Designing a minibinder against a winged helix-turn-helix regulator

How can a small helical protein grip a surface where charged, polar and nonpolar side chains lie side by side? Any polar group it covers must give up water, and any charge it brings meets charges already there. Such a site lies on our target, a winged helix-turn-helix transcriptional regulator from Arcobacteraceae.

Target sequence: MKNDTSCLRTEINEELIENERKEISKLNDVFIKEAKIFSLLGSEVRLKIVYLLLKHEKLCVCDISDMIKMKQSPVSQHLRKLKDAGIFISKREGLQINYYISSSYKSELKKLFNFI

Starting binder, 78 residues: MKVTKEQLLEMAVEKGENMAREIIAAGGFQRRHWGLVLEAYWDLAKEHKEDLTDDEIDEGFDVFVERFEEIIEELENQ

This is the structural model for those sequences.
Amino acid sequence: MKNDTSCLRTEINEELIENERKEISKLNDVFIKEAKIFSLLGSEVRLKIVYLLLKHEKLCVCDISDMIKMKQSPVSQHLRKLKDAGIFISKREGLQINYYISSSYKSELKKLFNFI
Amino acid sequence: MKVTKEQLLEMAVEKGENMAREIIAAGGFQRRHWGLVLEAYWDLAKEHKEDLTDDEIDEGFDVFVERFEEIIEELENQ
């Protein structure tokens, strides 16, 4: 019995191929943005932080530090990464800096954490 | 203005020392001050984000925190 390892495509559907090339190109910025978000959320620590801010609306670095049992400085580095990506925002409120999930991402992140 | 990693580290040491001295002079360092202290470094680093890698900025952060804590400890023991 002969294995047919050649492509079974006896004709090229150039219209389909070109259409999908155009669609992927049109969505390229979306793919780049979503890939960055998934990369950031591929951290157990950052997932815990996002979960906490979905639940509590706002937290300062000390609250997060206590809740996940991590020193303030590494927590601050995680918060900066989330803030730089636009997932979090921060506000100075009196003598504290409080962190929030950006309104742009809140609905999407709630859906992502629906397993809880 | 473009800066090198070495210049960032020097700025981080100076910032850490100045913040610590200012907070002690203002009545002492308390845990609730951490947010403002850490944000001061991120604000400084943000001005040079285009000149430096994330790893270099993170190294400056570690230097800043270390110097800040050193000065706080020194002044509280006087």

Every structure and binding outcome here comes from computation, not experiment. Substitutions are always in the binder, and each variant is compared with the baseline, the best design so far.

Problem: What does E39P, in helix 2, do?

Solution: It is predicted to destabilize the complex greatly. The original glutamate forms a salt bridge with target K83, lies against I97 and hydrogen bonds to Y99. The variant cannot be placed reliably on the target, perhaps because proline both removes those polar interactions and distorts the helix.

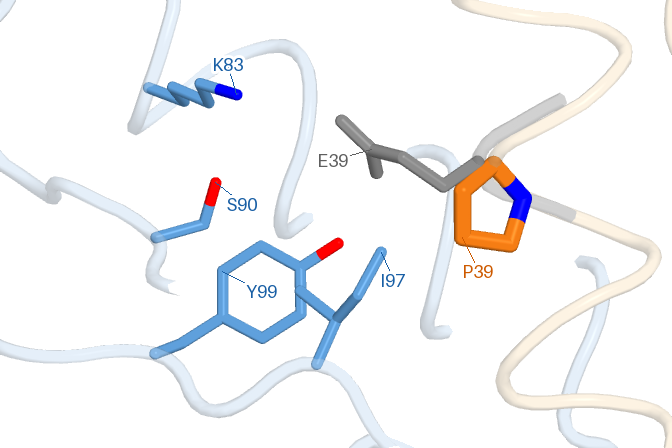
E39P beside target K83, I97 and Y99, with the old side chain in gray, the new one in orange and target residues in blue. The close-ups each come from a single predicted structure, whose polar contacts are dashed; the text follows the consensus of the predictions, so the two can differ.

Problem: What follows from lengthening an acid in helix 3 with D54E?

Solution: Predicted binding is essentially unchanged, and the baseline stays. Aspartate grazes target R80, while glutamate grazes K81. Target R80 also trades its salt bridge with binder D58 for one with E39, plausibly an even exchange.

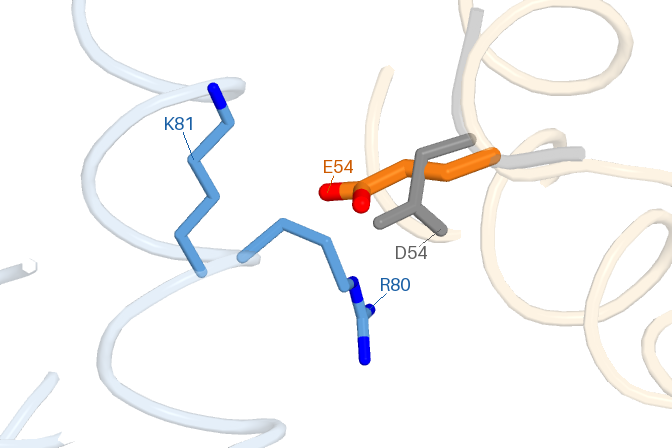
D54E near target R80 and K81.

Problem: How does L36D, in helix 2, fare?

Solution: The modelled interface deteriorates. Leucine nestles against target R92, L95 and I97, whereas aspartate offers only a salt bridge to R92. The charge pair apparently cannot repay the lost nonpolar contact.

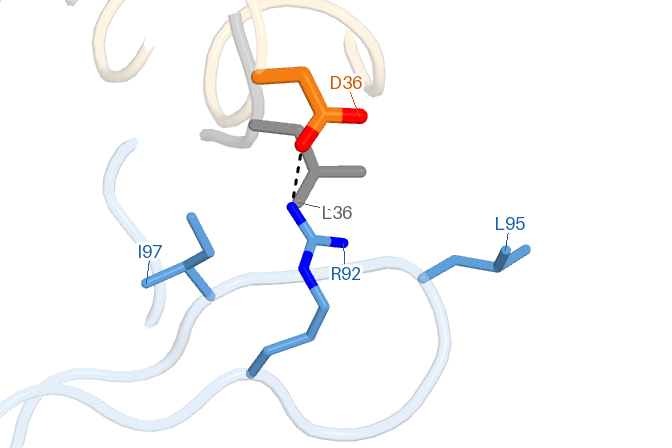
L36D with target R92, L95 and I97.

Problem: And an aromatic ring at that position, L36Y?

Solution: The modelled interaction holds level, so leucine remains. Tyrosine covers target R92 and L95 but misses I97. Binder H33 gains contact with target L95, while binder R31 loses a hydrogen bond to target C62, and these shifts may cancel.

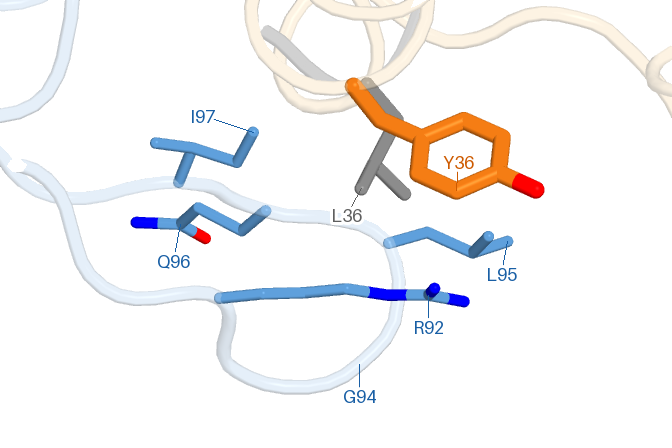
L36Y among target R92, L95 and I97.

Problem: What happens with R31N, also in helix 2?

Solution: This variant is predicted to bind more weakly. Arginine pairs with target D66, rests on C62 and hydrogen bonds to that cysteine's backbone. Short, neutral asparagine merely brushes target C62 and Q72, suggesting that reach and charge matter here.

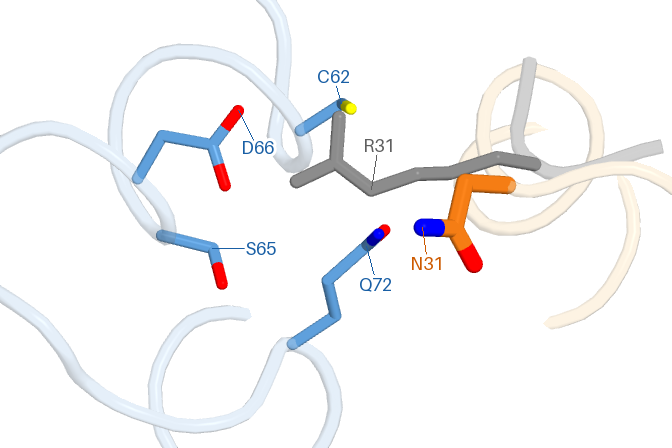
R31N near target C62, D66 and Q72.

Problem: What does reversing a charge in helix 2 with K46D do?

Solution: The modelled interface improves, and this variant becomes the baseline. Lysine has no lasting partner, but aspartate forms a salt bridge with target R80. That pairing probably outweighs the contacts that binder R31 and W34 lose with target C62, as R31 shifts to a backbone hydrogen bond with target Q72.

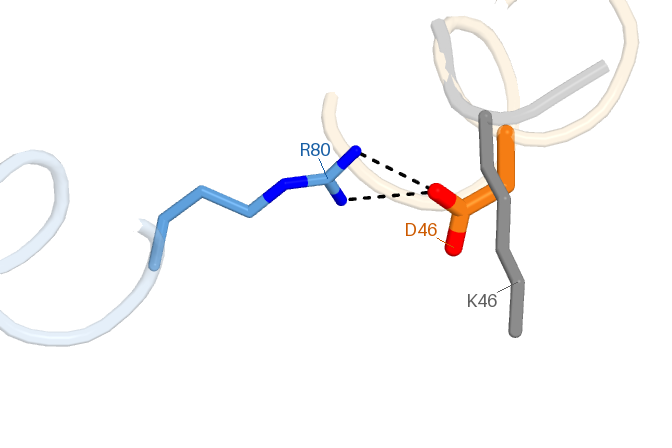
K46D with target R80.

Problem: With D46 in place, what comes of E39G?

Solution: The modelled interaction gets weaker. In this baseline, glutamate leans on target I97, which glycine scarcely reaches. Lost packing is a likely cause, along with glycine's poor tendency to form helices.

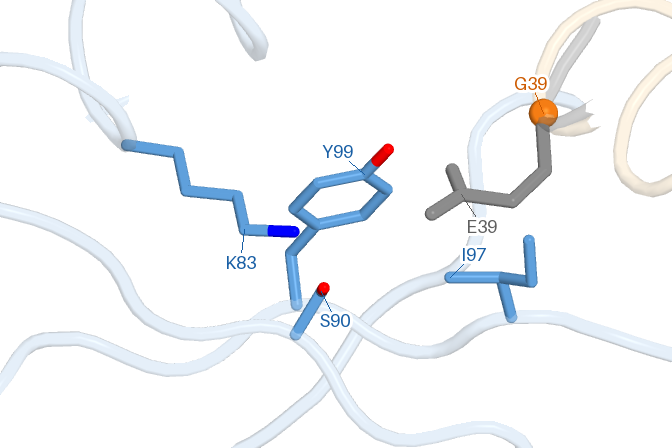
E39G beside target K83, I97 and Y99.

Problem: How does helix 2 respond to a larger side chain, L38F?

Solution: The substitution is predicted to stabilize the complex and is carried forward. Leucine in this baseline contacts only target S76, while phenylalanine spreads across V61, Q72, S73 and S76. The ring seems to fill space that leucine leaves open.

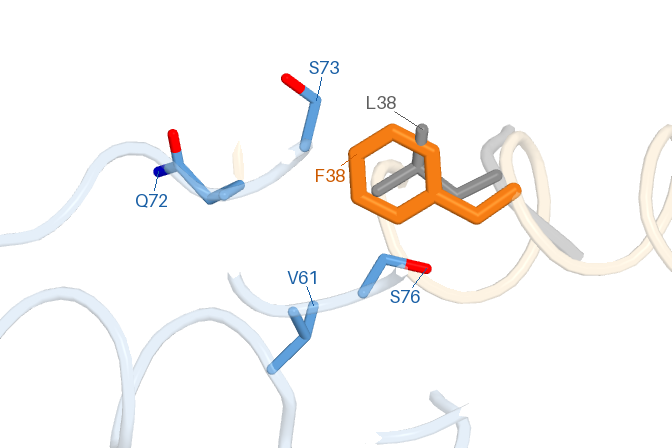
L38F among target V61, Q72, S73 and S76.

Problem: What about a similar enlargement in helix 3, V65F?

Solution: The modelled interface deteriorates sharply. Both side chains sit against target S73, so the contacts do not explain the loss. The ring may simply be too bulky here.

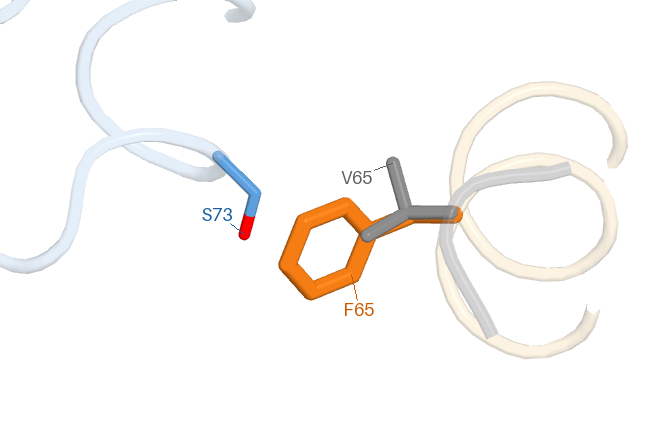
V65F next to target S73.

Problem: What results from M19E/E39Q, in helices 1 and 2?

Solution: The variant is predicted to bind more tightly, and both substitutions enter the baseline. Position 19 makes no persistent target contact before or after. Position 39 exchanges a salt bridge with target K83 for packing against I97. Neither substitution is tried alone, so neither can claim the gain.

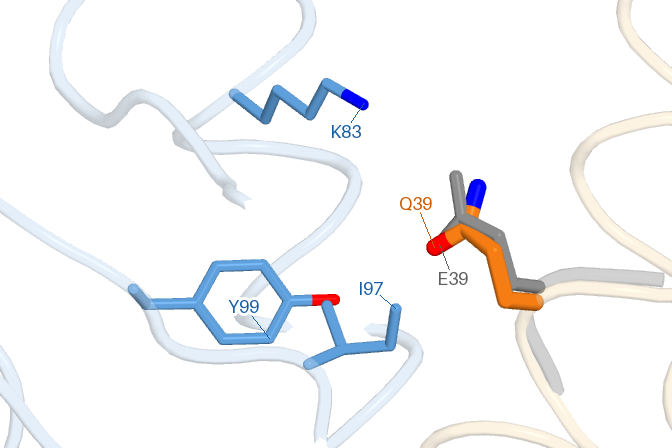
E39Q with target K83, I97 and Y99.

Problem: How does F61H/D62A, in helix 3, compare?

Solution: Weaker binding is predicted. Histidine keeps phenylalanine's contacts with target S73 and Q77 and adds a hydrogen bond to S73, but binder V65 loses its hold on that serine. Alanine gives up aspartate's faint contact with target Q77. The more polar ring may be responsible, though the two effects cannot be separated.

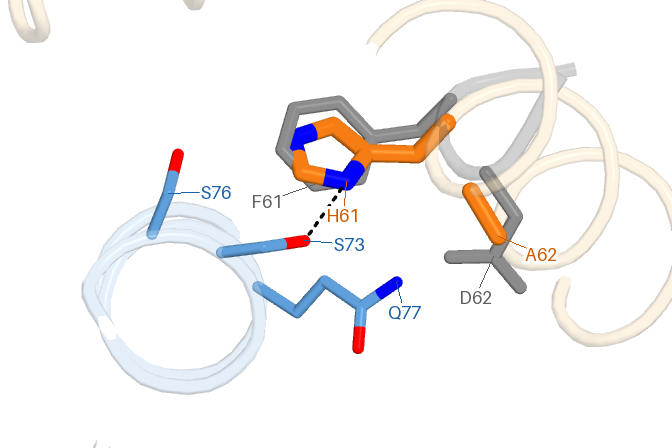
F61H/D62A near target S73, S76 and Q77.

Problem: What does A45S/F61D, across helices 2 and 3, do?

Solution: It is predicted to destabilize the complex severely. Serine hydrogen bonds to target R80, which alanine hardly meets. Aspartate retains the ring's contact with target Q77 but not S73, and packing also disappears between binder W42 and target Q77, and between binder V65 and target S73. New polar contacts seem a poor replacement for this cluster.

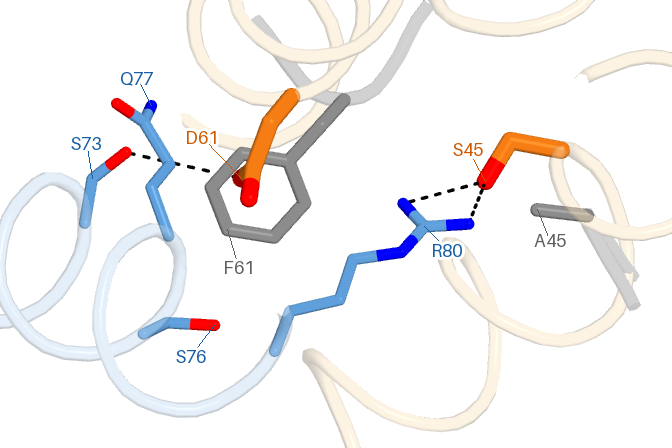
A45S/F61D with target S73, Q77 and R80.

Problem: What is the effect of reversing a charge in helix 1 with E22R?

Solution: Predicted binding hardly moves, and the baseline stands. Neither side chain engages the target consistently, which probably explains the indifference.

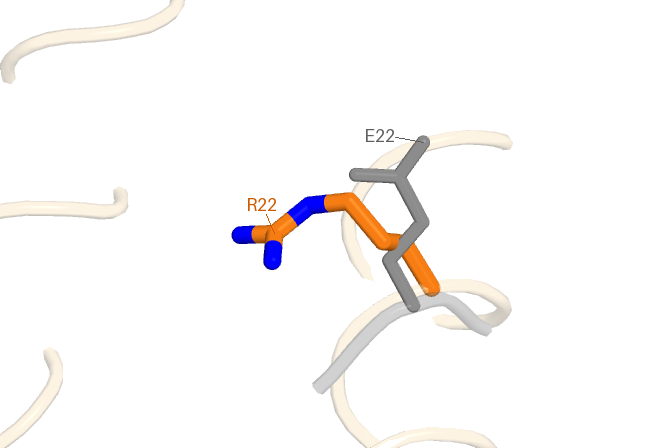
E22R, with no target residue near enough to draw.

Problem: What follows from F38D/D58E, in helices 2 and 3?

Solution: The modelled interaction weakens. Aspartate touches and hydrogen bonds to target S76 but abandons the ring's contacts with V61, Q72 and S73. At position 58, glutamate preserves the salt bridge to target K81 and adds contact with Q77. Losing the ring is the likelier cause, although this pair cannot prove it.

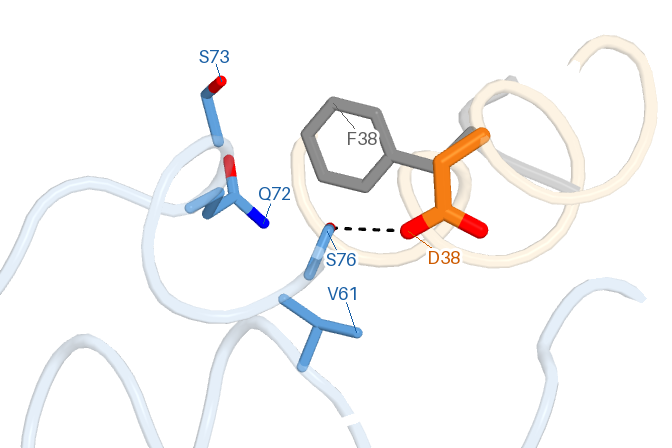
F38D among target V61, Q72, S73 and S76.

Problem: How does a smaller nonpolar side chain, L36V, fare?

Solution: The modelled interface is about as good as before, and leucine is retained. Valine keeps target R92 and I97 and swaps L95 for Q96, apparently preserving enough packing.

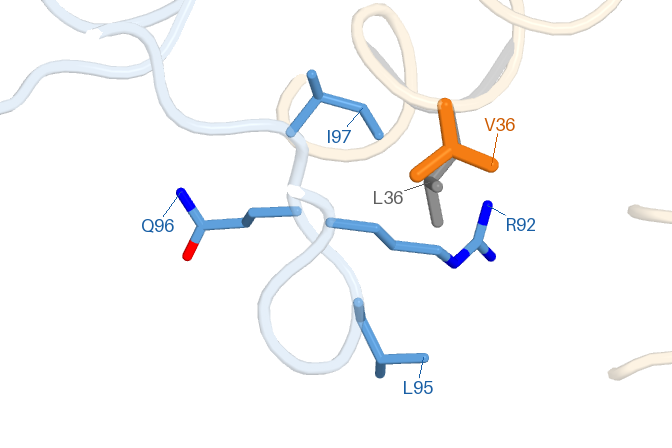
L36V beside target R92, L95, Q96 and I97.

Problem: What happens with L36Y/F61R?

Solution: This variant is predicted to bind far more weakly. Tyrosine again misses target I97, and arginine replaces phenylalanine's packing against target S73 and Q77 with hydrogen bonds. Binder F38, D58 and V65 also lose contact with target V61, K81 and S73, respectively. Since L36Y alone is neutral on an earlier baseline, suspicion falls mainly on F61R.

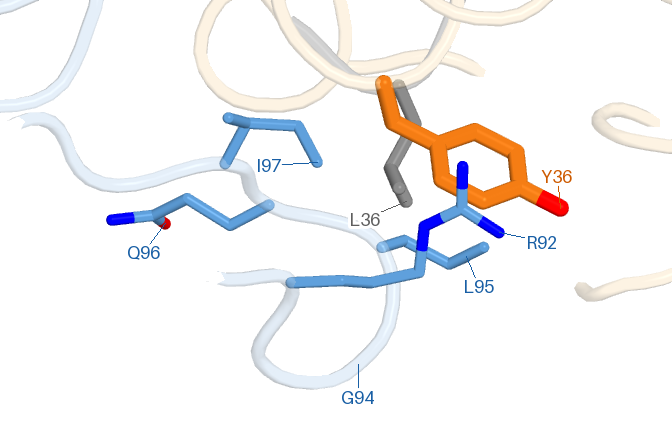
L36Y with target R92, L95 and I97.

The best design overall is M19E/L38F/E39Q/K46D. It is predicted to bind far more tightly than the starting binder, and its interface is modelled with confidence.

Final sequence: MKVTKEQLLEMAVEKGENEAREIIAAGGFQRRHWGLVFQAYWDLADEHKEDLTDDEIDEGFDVFVERFEEIIEELENQ

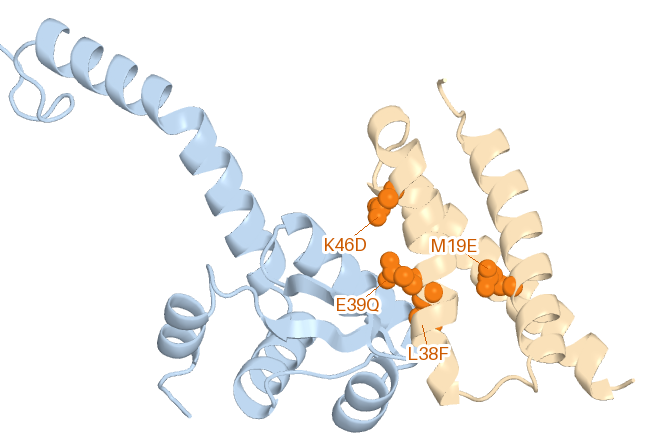
The whole final complex, with the target in pale blue, the binder in pale orange and side chains that differ from the start as orange spheres.

What, then, does this target want? The predictions favor nonpolar and aromatic side chains over its largely polar helical surface. Binder F38 covers target V61, Q72, S73 and S76, binder F61 lies on target S73 and Q77, and the compact binder V65 adjoins that serine. Binder W34 and W42, never varied, add packing against target Q72 and against Q77 and R80, respectively. Near the target's strands, position 36 accepts leucine, valine or tyrosine, and position 39 suits a helix-friendly side chain, such as glutamine, that reaches target I97.

Around that center, the predictions favor complementary charges: binder R31 facing target D66, and binder D46 and D58 facing target R80 and K81. They disfavor asparagine at 31, aspartate at 36, proline or glycine at 39, and phenylalanine at 65. Variants that put polar side chains at 38 or 61, always tried alongside another substitution, are also predicted to bind more weakly, even when they gain hydrogen bonds.